Designing a minibinder for an actinomycete antitoxin domain

The target is an antitoxin SocA-like Panacea domain-containing protein from Actinomycetes.

Target sequence: MTTIFNVASYILDITGTITTMKLQKLAYYSQAYSLATTGYPLFNEDFQAWRNGPVCPELFAMHRGKFLIRKGEIVLPNTEKLNKDSLTDSQMLIVKKVCEKFAEYSGSDLSARTHREDPWKNAYDVTDGSAICVQKITKTSLKEYYSAHNLLQ

Starting binder: SEELKAALAEAKELLKDDPELARLFMDLFGVISVEIIEYGSPKTNGMGPPLSIKEQGEARLSATRQLIEYVKEVKAARAAAAQ

Structure prediction before any mutation:
């Protein structure tokens, strides 16, 4: 098991510079694809159902306020270091397949896609118009939906 | 705004002889513009109130400057590789 930061860093190695919205969605779909195809998550960090689609708050803290994010720009706090060796070859292949599938998609395209899918839809909670009740998108919901709806085919 | 017009003119001059990099700039600028208008501030990922027209202009300027720096880096890297 790796972290979303190591996965996001590997995504940027593949894609080069992308929008921060696209980065979040590629990390989301990488996790979804891993859960659907192997039954195991890439990382423990969870996504929340935000207005613009799934967002991992821990990853958001690394790119907050930026429109673009470049290779090498994910910097962990304190003396923590990224460890890309924490990804196995099969995990790297999962991430590569997702990045290849969505190479021509914008962050906006991916956001719109997630709005049509049950994991985001079922978790998105605006019960009183307040953002205070932001709901987690569970790993179980990702596994169930994306096993039944083949992300890559 | 005058600052956004100046930034776009800088980008146009920087890219005048490189149509492929100019296309990349315009594609990313278009994506970012849509994200600002439809999805709001990158500081909140749109979780706050909608951006005012003034705030959208400020966000576009910031994004344009980030994109210019990226394009400068691409040009510098290509020049170094062509030595």
């Amino acid at each position: 098991m790796t972290t979303i930061f190591n996965v996001a860093s590997y995504i940027l190695d593949i894609t080069g510079t992308i929008t921060t919205m696209k980065l979040q969605k590629l990390a989301y779909y990488s996790q979804a694809y891993s859960l659907a195809t192997t039954g195991y998550p890439l990382f423990n960090e969870d996504f929340q159902a935000w207005r613009n689609g799934p967002v991992c708050p821990e990853l958001f803290a690394m790119h907050r306020g930026k429109f673009l994010i470049r290779k090498g720009e994910i910097v962990l706090p304190n003396t923590e270091k990224l460890n890309k060796d924490s990804l196995t070859d099969s995990q790297m292949l999962i991430v590569k397949k997702v990045c290849e599938k969505f190479a021509e998609y914008s962050g906006s395209d991916l956001s719109a896609r997630t709005h049509r899918e049950d994991p985001w839809k079922n978790a998105y909670d605006v019960t009183d118009g307040s953002a205070i009740c932001v709901q987690k998108i569970t790993k179980t919901s990702l596994k169930e939906y994306y096993s039944a709806h083949n992300l890559l085919q | 705004s005058e600052e956004l017009k100046a930034a776009l003119a800088e980008a146009k001059e920087l890219l005048k002889d490189d149509p492929e990099l100019a296309r990349l700039f315009m594609d990313l600028f278009g994506v970012i513009s849509v994200e600002i208008i439809e999805y709001g501030s990158p500081k909140t990922n749109g979780m706050g109130p909608p951006l005012s027209i003034k705030e959208q202009g400020e966000a576009r300027l910031s994004a344009t400057r980030q994109l210019i720096e990226y394009v400068k880096e691409v040009k510098a890297a290509r020049a170094a590789a062509a030595q």

All structures and binding effects described here are computed predictions, not measurements.

Problem: Is a binder with isoleucine 32 to methionine and tyrosine 39 to asparagine in helix 2, plus asparagine 45 to leucine in the following loop, predicted to be better, worse or the same?

Solution: About the same, so the starting design remains the incumbent. The binder shifts: position 32 leaves target Phe67 and Leu68, position 39 loses its hold around target Met21 and Asn52, and Leu45 only grazes target Trp50. New contacts from binder Leu24, Asp27 and Leu28 may compensate.

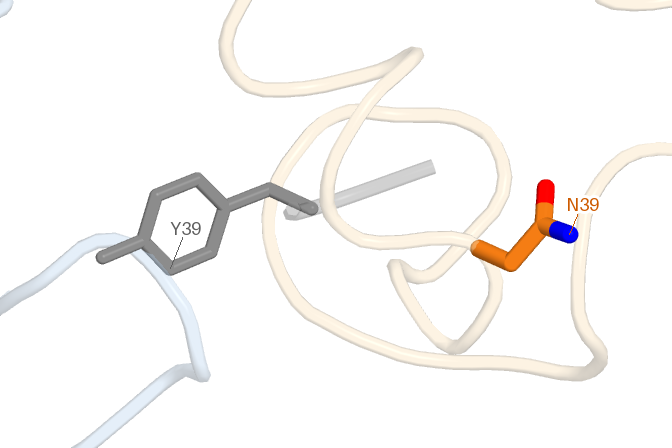
Tyrosine 39 to asparagine, old binder overlaid on the new pose, with the old side chain gray, the new orange and target residues (none close enough here) blue. In every panel, a dashed line is a polar contact in that particular model; a bond that most other predictions lack is treated as absent in the text.

Problem: What is the predicted impact of glutamate 35 to leucine in helix 2, with glutamine 66 to lysine and tyrosine 70 to glycine in helix 3?

Solution: Predicted binding strength falls sharply, and the incumbent stays. The variant cannot be placed reliably. Glu35 had hydrogen-bonded to target Thr19, Gln66 to the target's Phe67 backbone, and Tyr70 had rested against target Thr17 and Arg70. Any of these could matter.

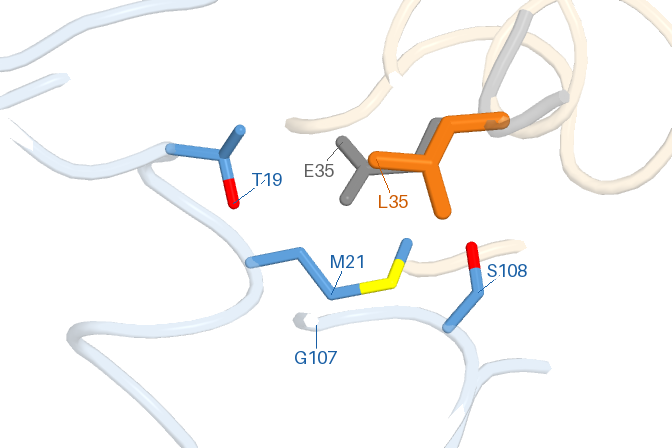
Glutamate 35 to leucine, overlaid on the earlier pose near target Thr19, Met21 and Ser108.

Problem: With valine 34 to lysine in helix 2, would the binder be expected to hold more firmly?

Solution: No, about as firmly, and the mutation is not kept. Valine only brushed target Ser108, while lysine forms a salt bridge with target Asp109. Such pairs often gain little where water competes for both charges.

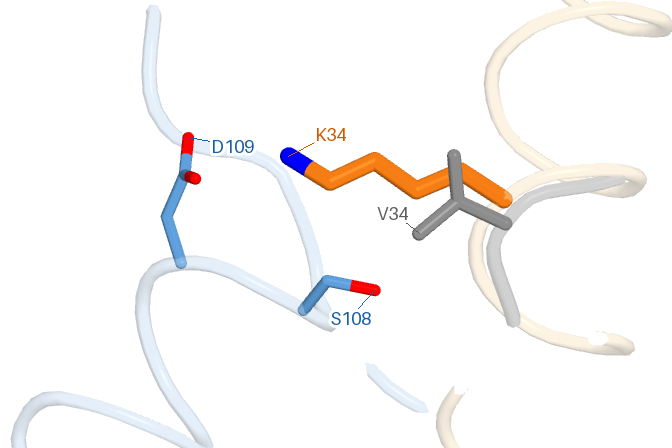
Valine 34 to lysine, with target Ser108 and Asp109.

Problem: Is asparagine 45 to glycine, with serine 62 to arginine and glutamine 66 to phenylalanine in helix 3, predicted to be better, worse or the same?

Solution: Far worse, with no dependable binding position, so the incumbent stays. Glycine removes a side chain that lay against target Trp50 and Phe60, and phenylalanine cannot make Gln66's hydrogen bond. Ser62 had only skimmed target Phe67.

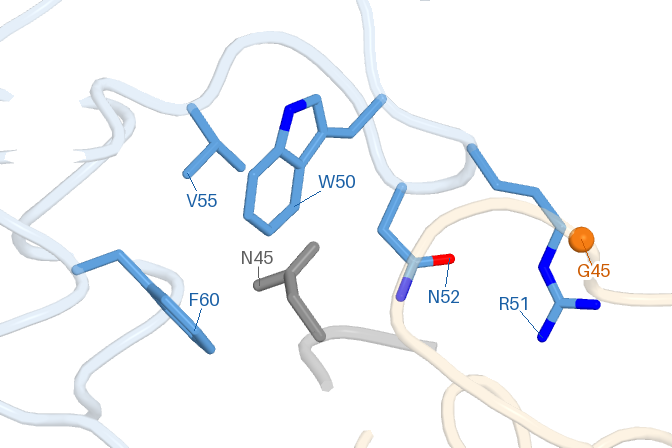
Asparagine 45 to glycine, overlaid on the earlier pose near target Trp50, Asn52 and Phe60.

Problem: How do tyrosine 39 to histidine, glycine 46 to tryptophan in the loop, and tyrosine 70 to glutamine affect predicted binding?

Solution: It weakens, and the incumbent stays. The variant's placement is uncertain. Both tyrosines had lain against the target, and Gly46's backbone had bonded to target Arg51, an arrangement bulky tryptophan might disturb.

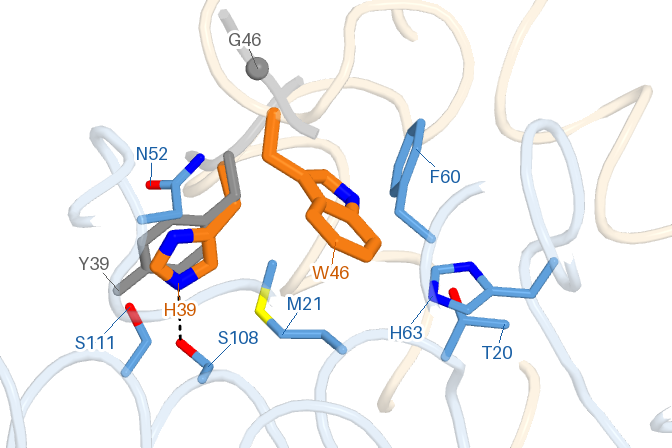
Tyrosine 39 to histidine and glycine 46 to tryptophan, with target Met21, Asn52 and Phe60.

Problem: Would glutamate 35 to tyrosine, glutamine 66 to phenylalanine and glutamate 73 to glutamine in helix 3 tighten the modelled grip?

Solution: No, it loosens greatly, and the incumbent stays. No trustworthy complex emerges. Neutralizing Glu73 forfeits its salt bridge with target Arg70, while rings replace the side chains that bonded to target Thr19 and Phe67.

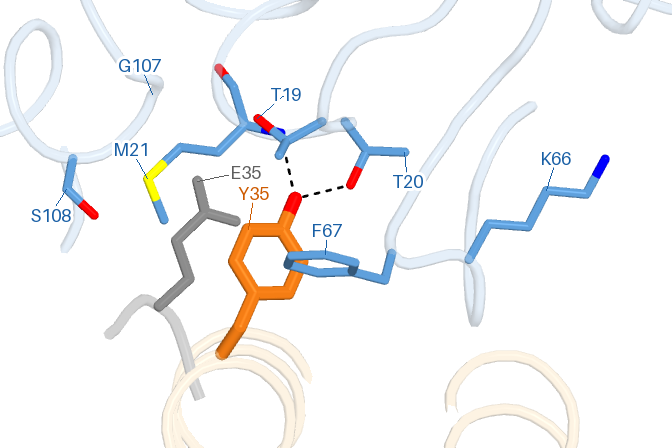
Glutamate 35 to tyrosine, with target Thr19, Met21 and Phe67.

Problem: Is glutamine 66 to glutamate alone predicted to be better, worse or the same?

Solution: About the same, so it is not kept. Glutamine bonded to the backbone of target Phe67, and glutamate also reaches that of Leu68. A carboxylate suits backbone NH groups, but the cost of shedding its water may cancel the gain.

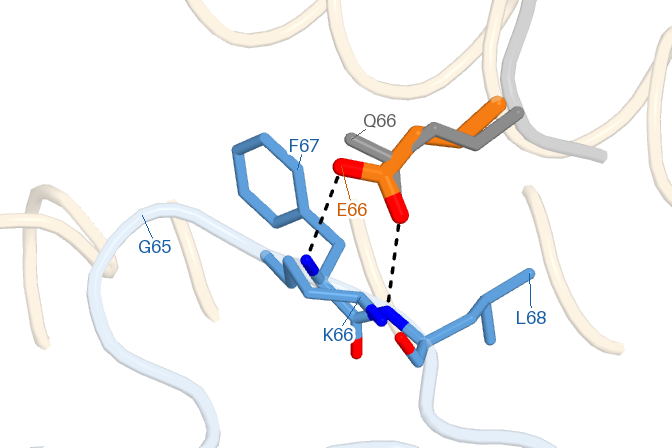
Glutamine 66 to glutamate, with target Lys66, Phe67 and Leu68.

Problem: What is the predicted impact of tyrosine 39 to asparagine, lysine 43 to leucine in the loop, and glutamine 66 to glutamate?

Solution: Predicted binding strength increases, and this design becomes the incumbent. Asn39 stays against target Met21 and adds side-chain hydrogen bonds to target Asn52 and Ser108. Leu43 keeps the backbone bond to target Arg64 and now touches target Gly65, while Glu66 again engages the target's backbone. Since Glu66 alone changed little, the gain probably needs one or both of the others.

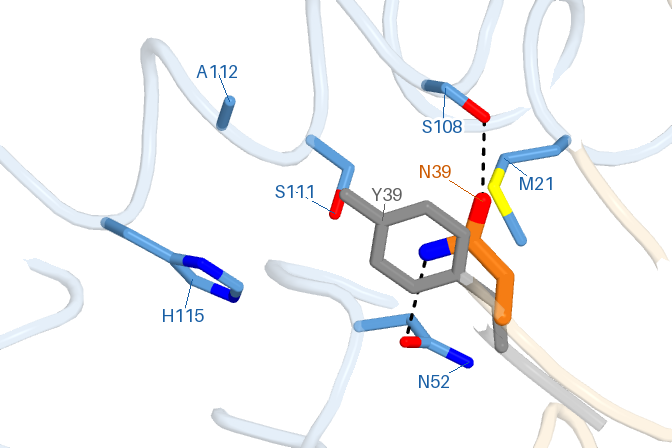
Tyrosine 39 to asparagine, with target Met21, Asn52 and Ser108.

Problem: Would leucine 28 to alanine and glutamate 38 to asparagine in helix 2, with leucine 67 to proline in helix 3, be expected to hold more firmly?

Solution: No, about as firmly, and the incumbent stays. The binder shifts, and Asn38 engages target Arg51 and Asn52, where glutamate made only glancing contact. Ala28 still meets target Leu68, but Pro67 nearly loses it, and binder Glu35 releases target Thr19. Gains and losses seem to balance.

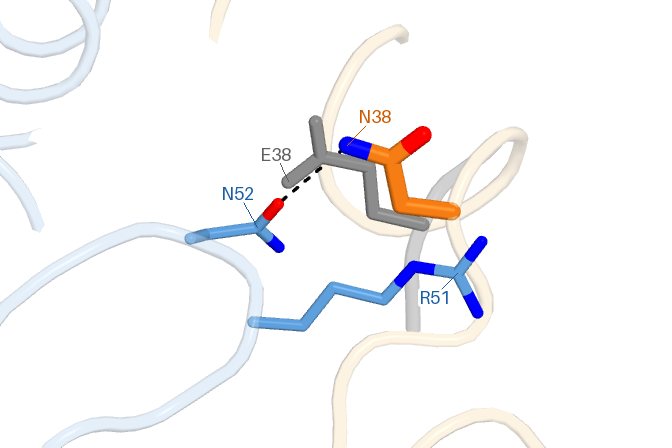
Glutamate 38 to asparagine, old binder overlaid on the new pose, with target Arg51 and Asn52.

Problem: Is leucine 28 to tyrosine, with proline 42 to leucine in the loop and glutamate 66 to arginine, predicted to be better, worse or the same?

Solution: Far worse, without a credible placement, so the incumbent stays. Leu28 had touched target Leu68, and Pro42 had nestled against target Gly65 through Phe67. Arginine is a poor partner for backbone NH groups and may repel target Lys66, though its share is unknown.

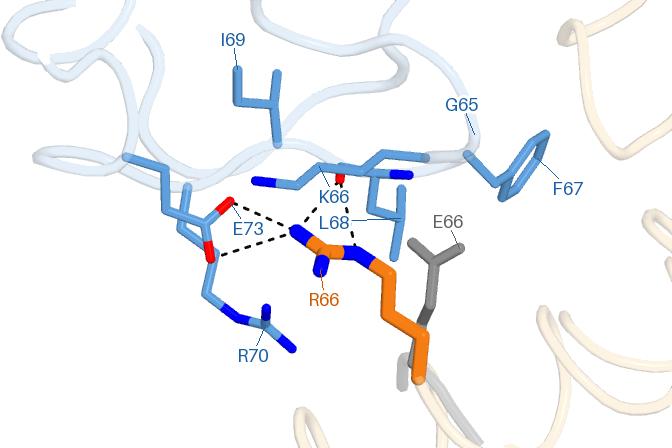
Glutamate 66 to arginine, with target Lys66, Phe67, Leu68 and Arg70.

Problem: How do isoleucine 32 to phenylalanine, asparagine 45 to glutamate and alanine 63 to histidine in helix 3 affect predicted binding?

Solution: It decreases, and the incumbent stays. Phe32 and His63 still meet target Phe67, but the binder moves and its Glu35 loses target Thr19 and Met21. Glu45 pairs with target Lys25 yet leaves target Phe60. A charge may be ill suited to this largely nonpolar patch.

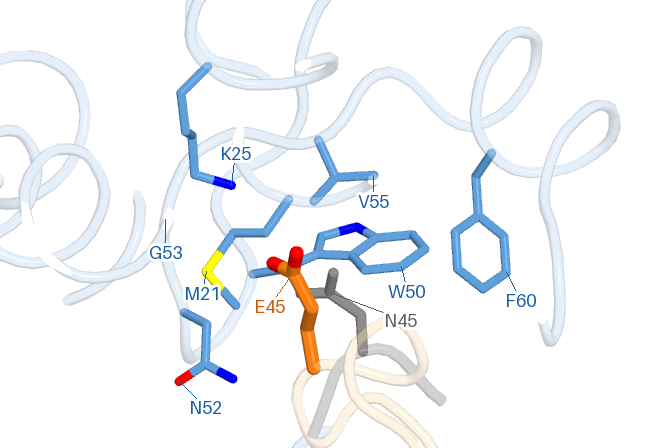
Asparagine 45 to glutamate, with target Lys25, Trp50, Val55 and Phe60.

Problem: Would isoleucine 32 to methionine, valine 34 to lysine and asparagine 45 to leucine tighten the modelled grip?

Solution: Yes, and this design becomes the incumbent. Leu45 adds target Met21 and Val55 to the Trp50 and Phe60 that asparagine touched, plausibly a better match for that greasy patch. Met32 keeps target Phe67 but not Leu68, and Lys34 only skims target Ser108. No mutation is isolated, and Met32 and Leu45 brought no gain in the first design, so context appears to matter.

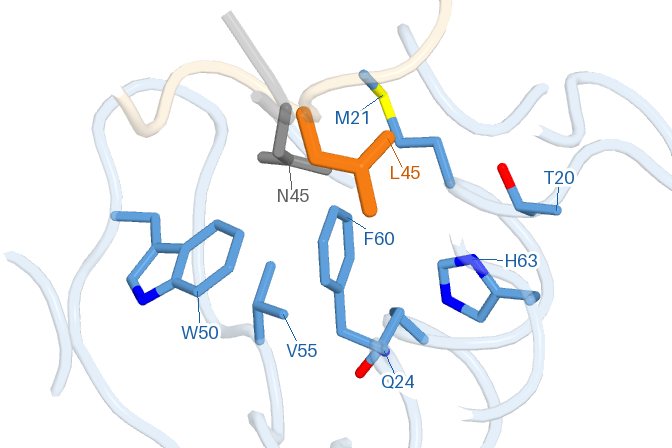
Asparagine 45 to leucine, with target Met21, Trp50, Val55 and Phe60.

Problem: Is glutamate 38 to aspartate, with threonine 44 to tyrosine in the loop and tyrosine 70 to leucine, predicted to be better, worse or the same?

Solution: Far worse, so the incumbent stays. Asp38 trades a backbone bond with target Arg51 for a bond to target Ser108, and Tyr44 meets target Arg64 where threonine made little contact. Leu70 hardly reaches target Thr17 and Leu68, which tyrosine covered, so losing that ring is one plausible cause.

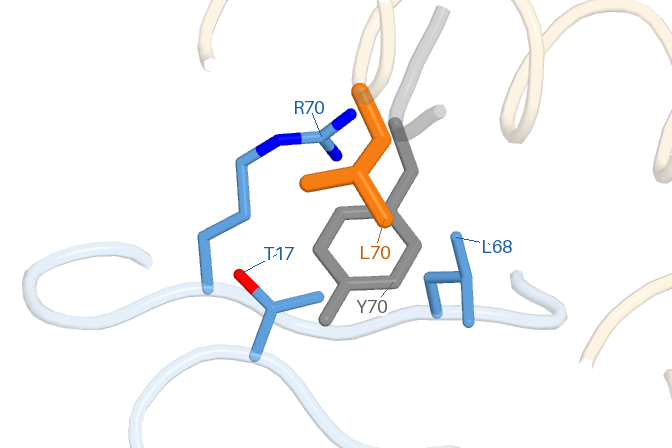
Tyrosine 70 to leucine, with target Thr17, Leu68 and Arg70.

Problem: What is the predicted impact of methionine 47 to glutamate in the loop?

Solution: Predicted binding strength increases, and this design becomes the incumbent. Methionine lay against target Trp50 and Ile132. Glutamate keeps Trp50, reaches target Phe60 and forms a salt bridge with target Arg64. It seems to suit a spot where aromatic rings adjoin a positive charge.

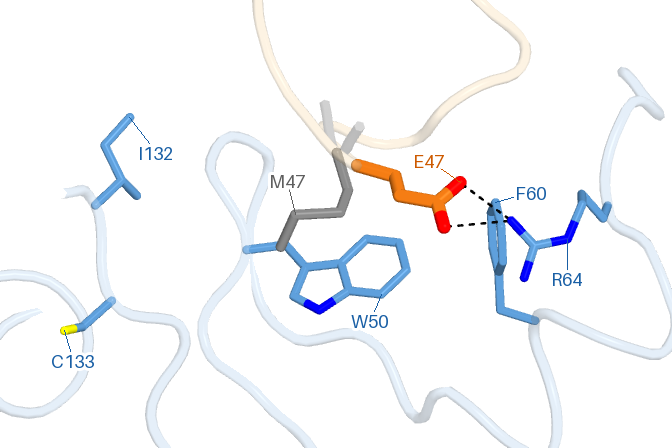
Methionine 47 to glutamate, with target Trp50, Phe60 and Arg64.

Problem: With proline 42 to alanine, would the binder be expected to hold more firmly?

Solution: No, far less firmly, and the incumbent stays. Proline sat against target Phe67, which alanine only brushes. Binder Lys34 also loses its salt bridge to target Asp109, and binder Asn39 its backbone bond to target Asn52. Proline's rigid ring probably supplies both contact and loop shape.

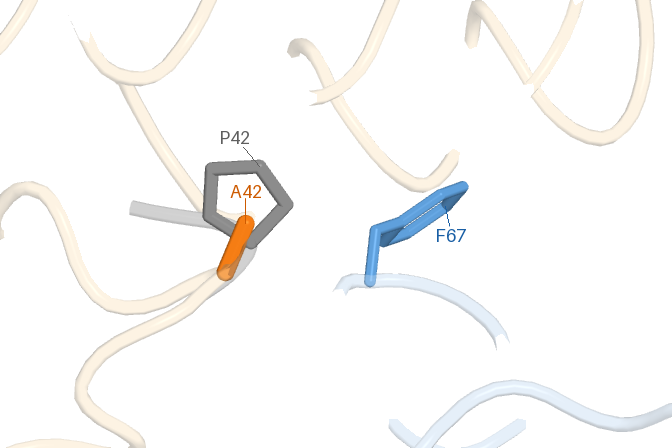
Proline 42 to alanine, with target Phe67.

Problem: Is methionine 32 to tyrosine, with glutamate 35 to glutamine and glutamate 66 to isoleucine, predicted to be better, worse or the same?

Solution: Far worse, with no reliable placement, so the incumbent stays. Met32 had touched target Phe67, while Glu35 was only loosely engaged. Isoleucine can reproduce neither Glu66's bonds to the target's backbone nor its salt bridge with target Lys66, making it a likely contributor.

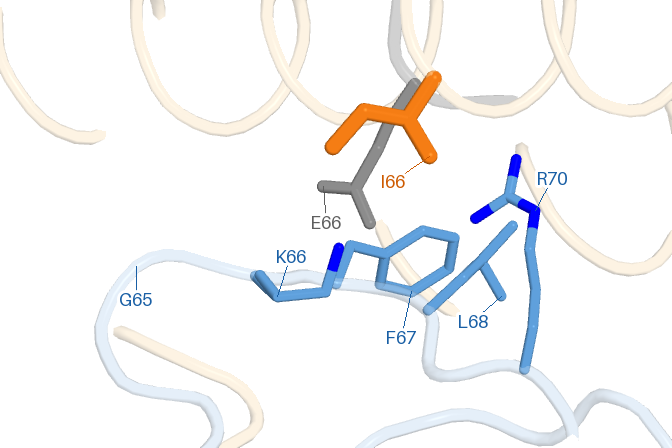
Glutamate 66 to isoleucine, overlaid on the earlier pose near target Lys66, Phe67 and Leu68.

Problem: How does leucine 45 to proline affect predicted binding?

Solution: It drops steeply, and the incumbent stays. Leucine reached target Met21, Gln24, Val55 and Phe60, whereas proline meets only target Trp50. The binder shifts, and its Glu47 loses target Arg64. Proline probably lacks the reach and may also distort the loop.

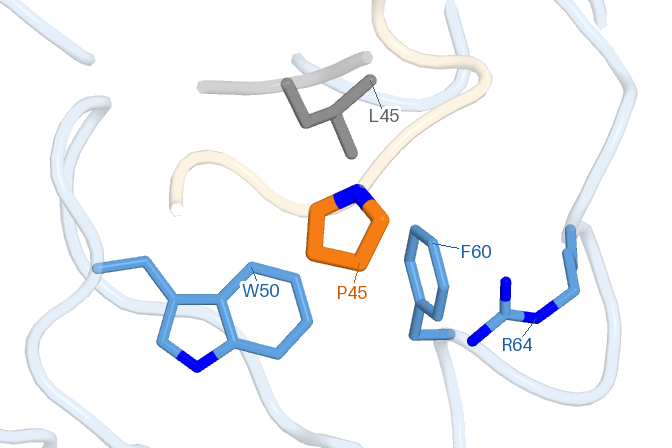
Leucine 45 to proline, old binder overlaid on the new pose, with target Trp50, Phe60 and Arg64.

Problem: Would glutamate 38 to aspartate, leucine 45 to arginine and glutamate 47 to valine tighten the modelled grip?

Solution: No, it loosens greatly, and the incumbent stays. Asp38 preserves the bond to target Ser108, but Arg45 leaves leucine's patch for target Trp50 alone. Val47 touches target Trp50 and Val134 and cannot pair with target Arg64. The loop mutations are the likelier causes.

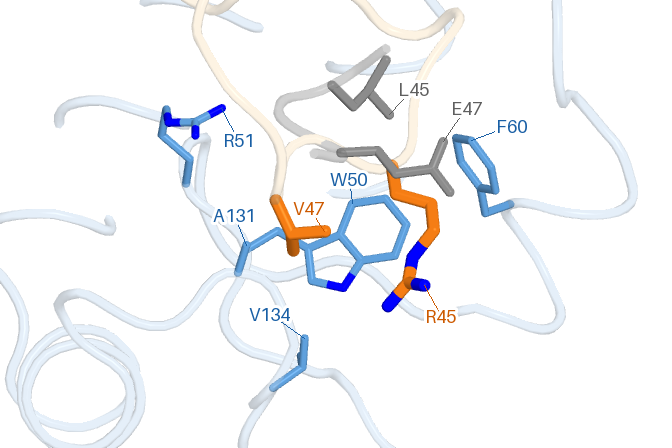
Leucine 45 to arginine and glutamate 47 to valine, old binder overlaid on the new pose, with target Trp50, Phe60 and Val134.

Problem: Is glycine 46 to glutamine predicted to be better, worse or the same?

Solution: Far worse, so the incumbent stays. Neither residue makes much direct contact, although binder Gly48 loses its backbone bond to target Arg51. The contacts explain little of so large a drop. The loop may need a backbone shape that glycine adopts most easily.

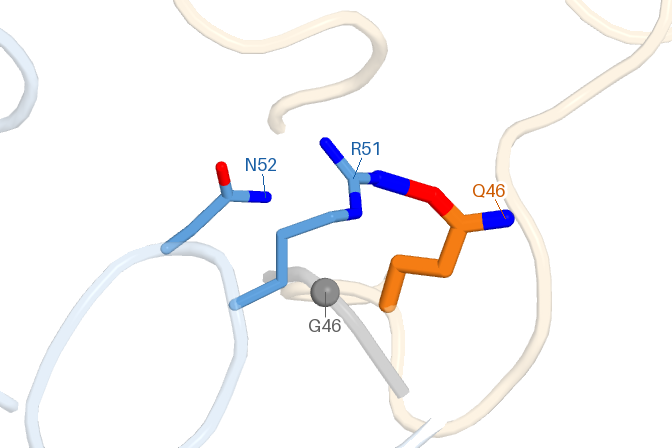
Glycine 46 to glutamine, with target Arg51 and Asn52.

The best design carries Met32, Lys34, Asn39, Leu43, Leu45, Glu47 and Glu66. It has a confidently modelled interface and is predicted to bind far better than the start.

Final binder: SEELKAALAEAKELLKDDPELARLFMDLFGVMSKEIIENGSPLTLGEGPPLSIKEQGEARLSATRELIEYVKEVKAARAAAAQ

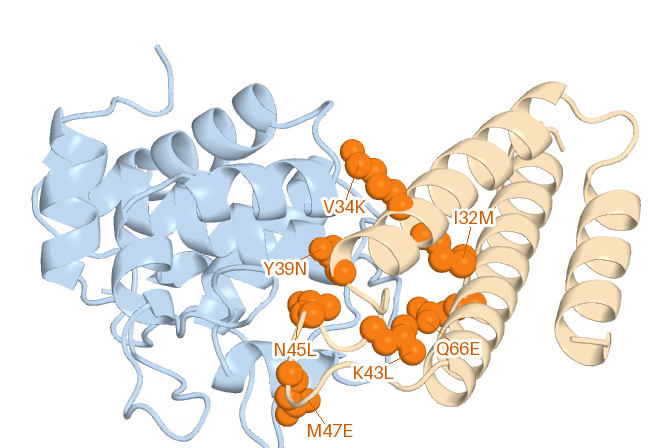
The final complex, with the target pale blue, the binder pale orange and side chains that differ from the start as orange spheres.

The predictions favor nonpolar side chains around target Phe67, supplied by binder Met32, Pro42, Leu43 and Ala63, and a leucine at binder position 45 against target Met21, Val55 and Phe60. They favor keeping binder Tyr70 over target Thr17, Leu68 and Arg70. Acidic side chains face the target's positive charges: binder Glu47 pairs with Arg64, Glu73 with Arg70, and Glu66 with Lys66 and the neighboring backbone. Binder Asn39 offers a small polar group beside target Asn52, and Lys34 meets target Asp109, though Lys34 and Glu66 each changed little alone.

The clearest things to avoid, on these predictions, are replacing binder Pro42 or Gly46 and putting proline at position 45. Charges at 45, hydrophobic or positive residues at 66, and losing Tyr70 also look unfavorable, but were only tried alongside other mutations.